The target is a PRC-barrel domain-containing protein from Sporocytophaga, possibly just one domain of it. The site combines a strand and its neighboring loops with short helical stretches, and offers both hydrophobic and charged side chains.

Target sequence: MRVLERYELAKDKLNLNDYVTIKDWDVTDANGKTIGKVEDLIVDLKTGKIRYVLGKTSSDLLVSKRQPTFILPVGLITLRKEDQTVEVKRIDLDWMSKCPLYKDGPIPPGFETELARVFGIDKEIEELYEHDSFRIPAGFCQ

Starting nanobody: DVQLQASGGGSVQAGGSLRLSCVASQNISRFHDLGWYRQVPGSQRERVALIFLRRPEYAGSVEGRFTISRDNAKNSIYLQMNNLKPEDSAVYYCRAAGLLEYWGQGTQVTVSS

Structure prediction before any mutation:
Amino acid sequence: MRVLERYELAKDKLNLNDYVTIKDWDVTDANGKTIGKVEDLIVDLKTGKIRYVLGKTSSDLLVSKRQPTFILPVGLITLRKEDQTVEVKRIDLDWMSKCPLYKDGPIPPGFETELARVFGIDKEIEELYEHDSFRIPAGFCQ
Amino acid sequence: DVQLQASGGGSVQAGGSLRLSCVASQNISRFHDLGWYRQVPGSQRERVALIFLRRPEYAGSVEGRFTISRDNAKNSIYLQMNNLKPEDSAVYYCRAAGLLEYWGQGTQVTVSS
């Protein structure tokens, strides 16, 4: 059973030194278009690994997408240290309109399955989360 | 800390073939996104081919002519380039990305008429 928590709530309990100051980094699609900003992370408390990035949708997309926030599986992003950006590996912007709503609190049952369908990754869903590279290396944001 | 070393570039006549290699200093099975990009001076680096979660994808200009592959045992990714055209001339860079991204230093490909 996974225990998932917002980084801001878990960081002192778990001494998560690998986290860092990626809050407010731009989130871009694969072409470099800004689609939002990092709001928080969701961490698996058992493994200490990042599982999701929470984003705040950019103001120019809010009207058309009607989604003030979005949630990204960690396997779909790359951190670009030199640009201080988070790149989403999929280009399809319609995923923002189709994401299941996440308001606050625990991740509900079935949420991860529905999210994977939105990103078209139903047959490799566990590989998306279990890769060792999903931890932020020590010293990344010095 | 991952180092990537690209090789296999050179000069060929149009219609010829080259095979690029990129060797990683660490196990490439740790990366979900492996690819080749190219750049001519004064232009943006453009995507040529990539493997994302074991699925290859190609730029339209190279589809049917180029093939990306990987060999996990050798920590290598490859780009087989067939039926080369002068517009394929560029510096080719390999990229490996998971949560973080790493780039090779590039290898020059020159295709003459």

Numbering runs sequentially along each chain, without an antibody scheme. All structures and binding effects here come from computation, not experiment.

Initially, the binder's CDR3 lies along the target strand at Thr78 and Leu79, CDR1 reaches target His131, and CDR2 meets target Leu76 and Lys89. Each mutant is built on and compared with the current lead, beginning with this design.

## Mutant 1: position 99

With p.Leu99His, predicted binding is much weaker. In CDR3, Leu99 forms a backbone hydrogen bond with target Leu79 and nestles among Ile77, Leu79, Phe134 and Ile136. The mutant has no reliable pose. A polar imidazole may fit this pocket poorly, though that is an inference.

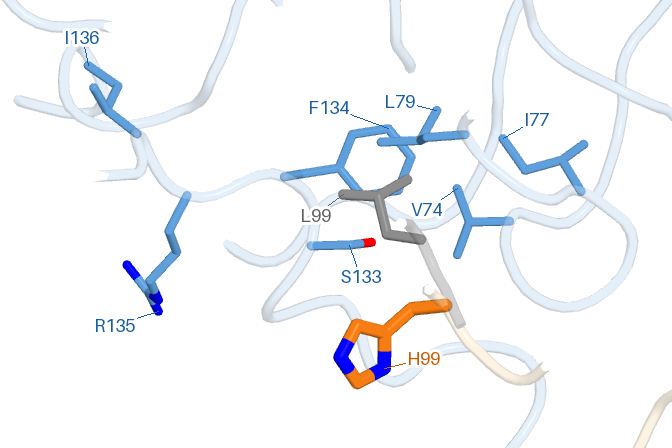
The p.Leu99His replacement, old side chain gray and new orange, with target residues including Ile77, Leu79 and Phe134 in blue. Throughout, dashed lines are the polar contacts of just the one model drawn; only those that persist from model to model count as bonds in the text.

## Mutant 2: positions 32 and 98

Together, p.His32Phe and p.Gly98Asn are predicted to be harmless, with no real gain. In CDR1, Phe32 keeps histidine's contacts with target Leu128 and Phe134 but trades Glu127 for Gly75. In CDR3, Asn98 retains the backbone bond to target Thr78 and adds a hydrogen bond to Ser133. Binder Leu99 and Leu100 lose target Ile136 and Phe140, respectively, perhaps cancelling any benefit. Neither replacement is kept.

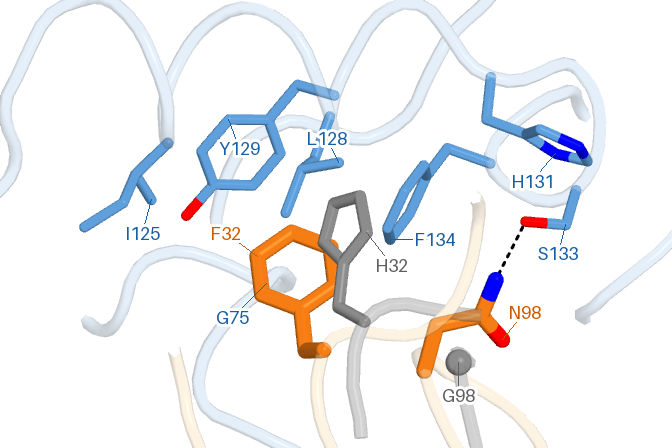
The p.His32Phe and p.Gly98Asn replacements near target Gly75, Leu128, Ser133 and Phe134.

## Mutant 3: positions 31 and 101

Combining p.Phe31Tyr and p.Glu101Pro gives a mutant that is inferior by the score. Phe31 in CDR1 only grazes target His131, whereas Glu101 in CDR3 rests against Thr78 and forms a salt bridge with Arg80. No dependable pose emerges. Proline removes that charge and constrains the backbone, making it the likelier culprit, but it is not tested alone.

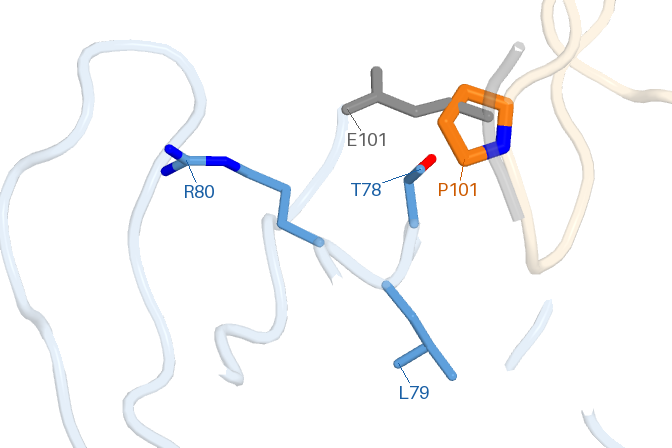
The p.Glu101Pro replacement beside target Thr78, Leu79 and Arg80.

## Mutant 4: positions 30 and 100

Under p.Arg30Lys and p.Leu100Ala, the modelled interface deteriorates sharply. Arg30 in CDR1 lies against target His131 and makes backbone hydrogen bonds with it and Ser133. Leu100 in CDR3 covers target Pro137 and Phe140. The mutant cannot be placed confidently. Lysine preserves the charge, while alanine gives up hydrophobic surface, so I suspect the latter.

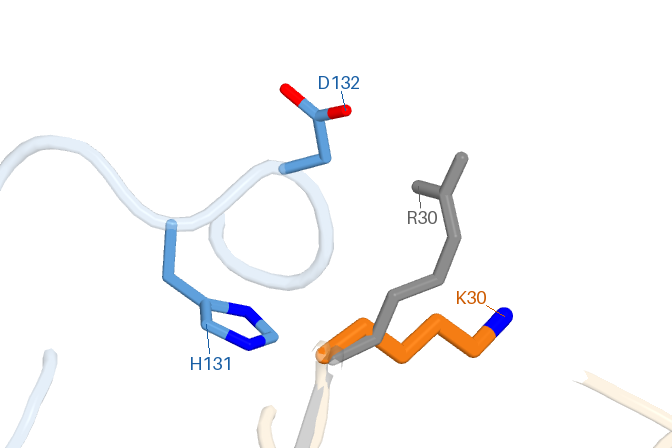
The p.Arg30Lys replacement, overlaid on the earlier pose near target His131 and Asp132.

## Mutant 5: positions 31 and 57

With p.Phe31Gln and p.Glu57Asp, predicted binding is stronger. Where phenylalanine was scarcely engaged, Gln31 contacts target Glu127 and Leu128 and makes a backbone hydrogen bond with Lys89. In CDR2, Glu57 had no consistent partner, but the shorter Asp57 forms a salt bridge with target Arg90.

The pose shifts too: binder Arg30 pairs with target Glu127, while His32 leaves target Phe134 and Glu101 leaves Thr78. Better charge matching may explain the gain, which cannot be assigned to either replacement. This becomes the current lead.

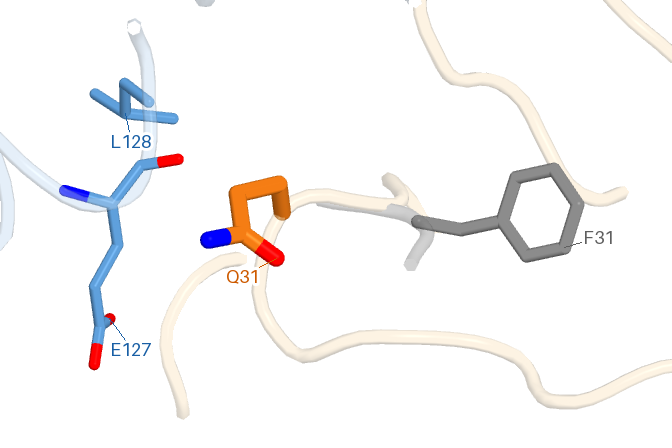
The p.Phe31Gln replacement near target Glu127 and Leu128, with the old binder overlaid on the new pose.

## Mutant 6: position 100

On its own, p.Leu100Asn is predicted to be very harmful. Leu100 rests on target Phe140, and the asparagine version finds no convincing pose. A small polar amide is probably a poor substitute on this hydrophobic surface, consistent with the earlier alanine mutant.

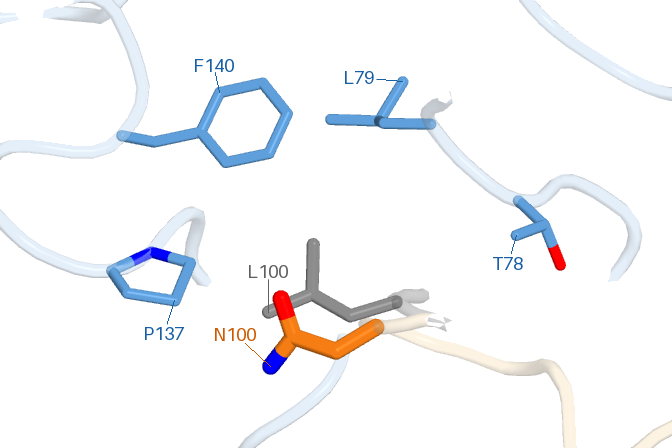
The p.Leu100Asn replacement, superimposed on the earlier pose near target Leu79, Pro137 and Phe140.

## Mutant 7: positions 57 and 99

The pair p.Asp57Ile and p.Leu99Val is far inferior by the score. Isoleucine cannot maintain Asp57's salt bridge to target Arg90. Valine branches closer to the backbone than Leu99, which now touches target Ile77, Leu79 and Ser133. Either change could matter, and the pose is too uncertain to tell.

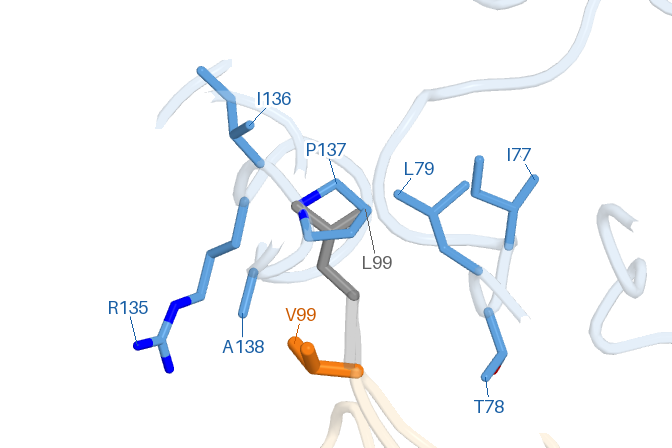
The p.Leu99Val replacement among target Ile77, Leu79 and Ile136.

## Mutant 8: position 95

After p.Arg95Lys, the modelled interface deteriorates. Arg95 in CDR3 forms a salt bridge with target Glu87, but lysine holds no stable contact. Binder Leu100 also loses target Phe140, although Asp33 is no longer close to the like-charged Glu87. Arginine's reach and broad guanidinium group seem to matter beyond charge alone.

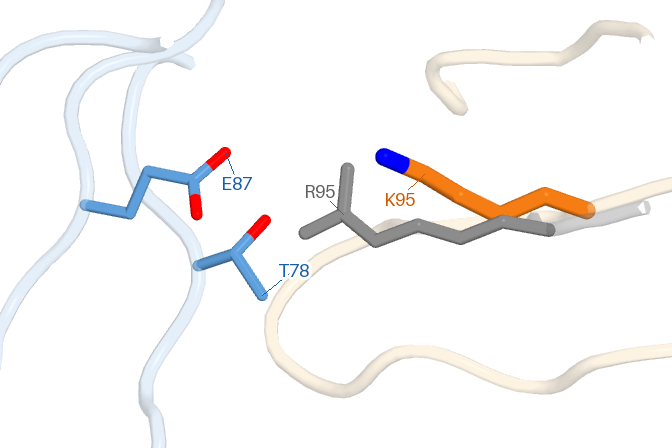
The p.Arg95Lys replacement beside target Thr78 and Glu87.

## Mutant 9: position 99

Introducing p.Leu99Tyr leaves predicted binding about the same. Tyrosine preserves the backbone bond and packing with target Leu79, exchanges Ile77 and Ser133 for Phe134 and Ile136, and hydrogen-bonds to the Arg135 backbone. A large ring evidently fits, so size alone is unlikely to explain the histidine result. The current lead keeps leucine.

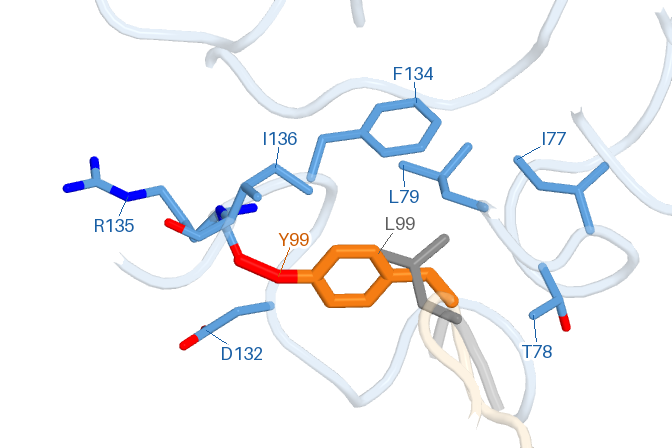
The p.Leu99Tyr replacement near target Leu79, Phe134, Arg135 and Ile136.

## Mutant 10: positions 52 and 99

When p.Phe52Gln accompanies p.Leu99Tyr, predicted binding is much weaker. Phe52 in CDR2 sits against target Leu76, Lys89 and Ile91, and the mutant lacks a credible pose. Since Tyr99 alone is tolerated, the evidence points to losing the phenyl ring, which presumably shields those nonpolar surfaces better than an amide can.

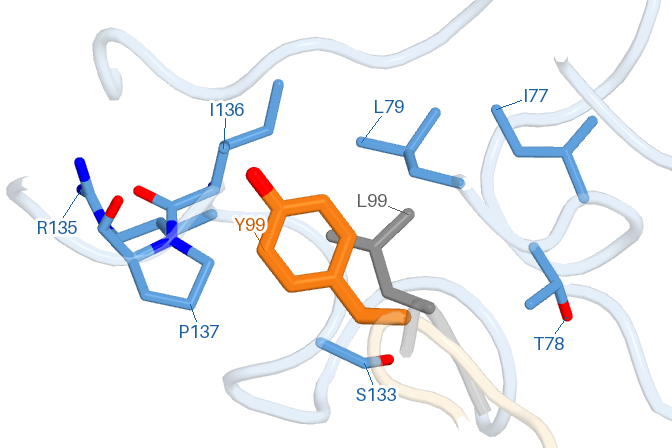
The p.Leu99Tyr replacement, laid over the earlier pose near target Ile77, Leu79 and Ile136.

## Mutant 11: positions 98 and 99

The combination of p.Gly98Asp and p.Leu99Gln is predicted to be harmful. Both backbone bonds to the target strand survive. Asp98 adds a salt bridge with target Lys89, and Gln99 trades leucine's packing for His131 and Phe134, with a hydrogen bond to Ser133. However, binder Glu101 now lies near target Glu87. Repulsion or the cost of burying polar groups might outweigh the additions, but the contacts do not settle it.

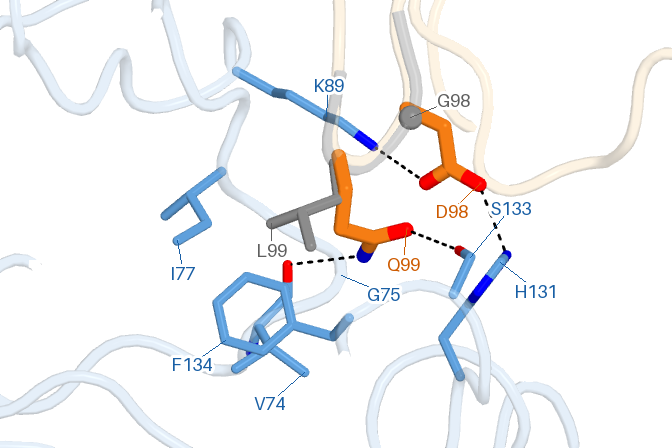
The p.Gly98Asp and p.Leu99Gln replacements near target Lys89, His131, Ser133 and Phe134.

## Mutant 12: positions 31 and 53

With p.Gln31Ala and p.Leu53Phe, the modelled interface deteriorates greatly. Alanine lacks Gln31's reach toward target Glu127 and Leu128. In CDR2, Leu53 merely brushes target Ile121 and Glu124, and a rigid ring may suit that partly acidic spot poorly. No trustworthy pose remains, and the effects cannot be separated.

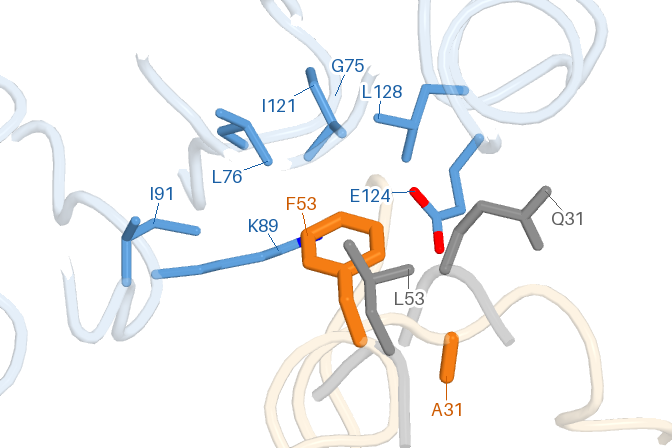
The p.Gln31Ala and p.Leu53Phe replacements, overlaid on the earlier pose near target Lys89, Ile121, Glu124 and Leu128.

## Mutant 13: positions 97 and 98

Adding p.Ala97Asp and p.Gly98Glu makes a mutant far inferior by the score. In CDR3, Ala97 touches target Thr78 and makes a backbone bond with Lys89, while Gly98 bonds to Thr78. The mutant's placement is unresolved. Larger acidic side chains could crowd the strand and repel target Glu87.

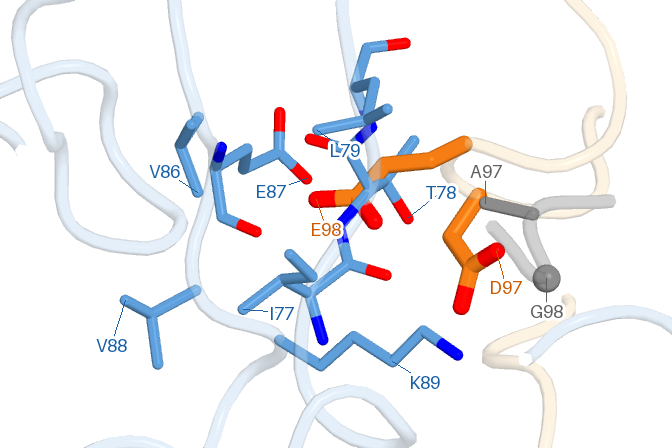
The p.Ala97Asp and p.Gly98Glu replacements, superimposed on the earlier pose near target Thr78, Glu87 and Lys89.

## Mutant 14: positions 53 and 99

With p.Leu53Arg and p.Leu99Ser, predicted binding is much stronger. Unlike the loosely engaged leucine, Arg53 lies along target Ile121, hydrogen-bonds to the Lys123 backbone and forms a salt bridge with Glu127. Ser99 gives up leucine's packing but keeps the backbone bond to target Leu79, and now touches and hydrogen-bonds with His131 and Asp132.

Binder Arg30 also settles against target Glu124 and Glu127, and Gln31 bonds to the Gly75 backbone, while Leu100 leaves Phe140. Positive charge plausibly suits this acidic patch, and position 99 apparently need not be hydrophobic. Neither replacement is isolated, and both enter the current lead.

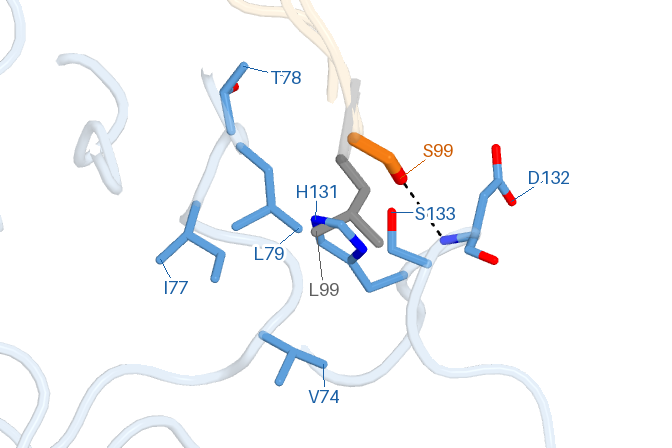
The p.Leu99Ser replacement near target Leu79, His131 and Asp132.

## Mutant 15: position 33

The replacement p.Asp33Gln is predicted to be helpful. In CDR1, Asp33 touches target Lys89 and bonds to the Arg90 backbone, but sits near the like-charged Glu87. Neutral glutamine keeps only the Lys89 contact, so relief of repulsion is a reasonable explanation. Binder Leu50 and Asp57 gain target Ile91, while Phe52 loses it, and both Phe52 and Asp57 stop resting against Arg90. The replacement is kept.

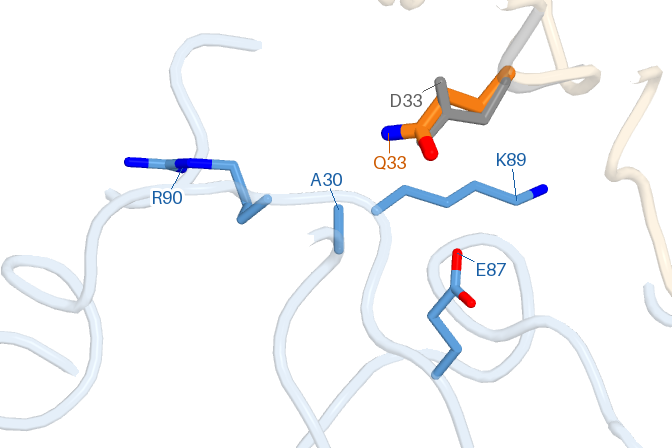
The p.Asp33Gln replacement near target Glu87, Lys89 and Arg90.

## The resulting design

The best design overall carries p.Phe31Gln, p.Asp33Gln, p.Leu53Arg, p.Glu57Asp and p.Leu99Ser. It is far superior to the start by the score, with a confidently modelled interface.

Final nanobody: DVQLQASGGGSVQAGGSLRLSCVASQNISRQHQLGWYRQVPGSQRERVALIFRRRPDYAGSVEGRFTISRDNAKNSIYLQMNNLKPEDSAVYYCRAAGSLEYWGQGTQVTVSS

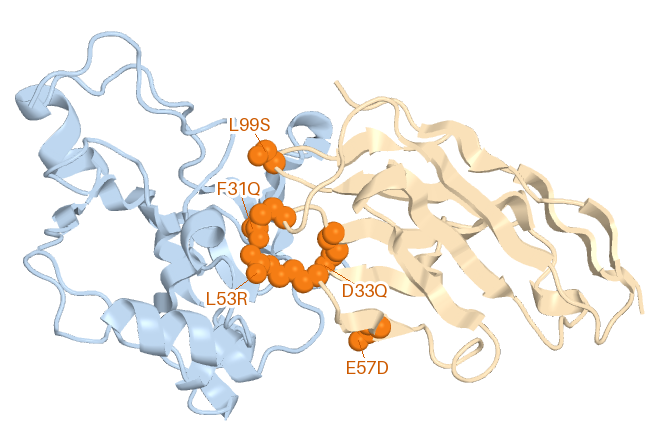
The final complex, target pale blue and binder pale orange, with side chains that differ from the start as orange spheres.

## What this target wants

The predictions favor a CDR3 whose backbone bonds to target Thr78 and Leu79, with small residues at binder positions 97 and 98. Position 99 accommodates leucine, tyrosine or, alongside Arg53, serine. Position 100 favors hydrophobic leucine, which ends up against target Leu79 and Lys81, and Phe52 supplies a ring for target Leu76 and Lys89.

Around this core, the models favor matched charges: binder Arg30 and Arg53 at the acidic patch of target Glu124 and Glu127, Arg95 opposite Glu87, and Glu101 opposite Arg80. Neutral glutamines suit binder positions 31 and 33. Asp57 finishes against target Ile91, so its earlier salt bridge may be dispensable.

The predictions argue against histidine at binder position 99, lysine at 95, asparagine at 100 and an acid at 33. With less certainty, they also disfavor losing the ring at 52 or placing acids at 97 and 98.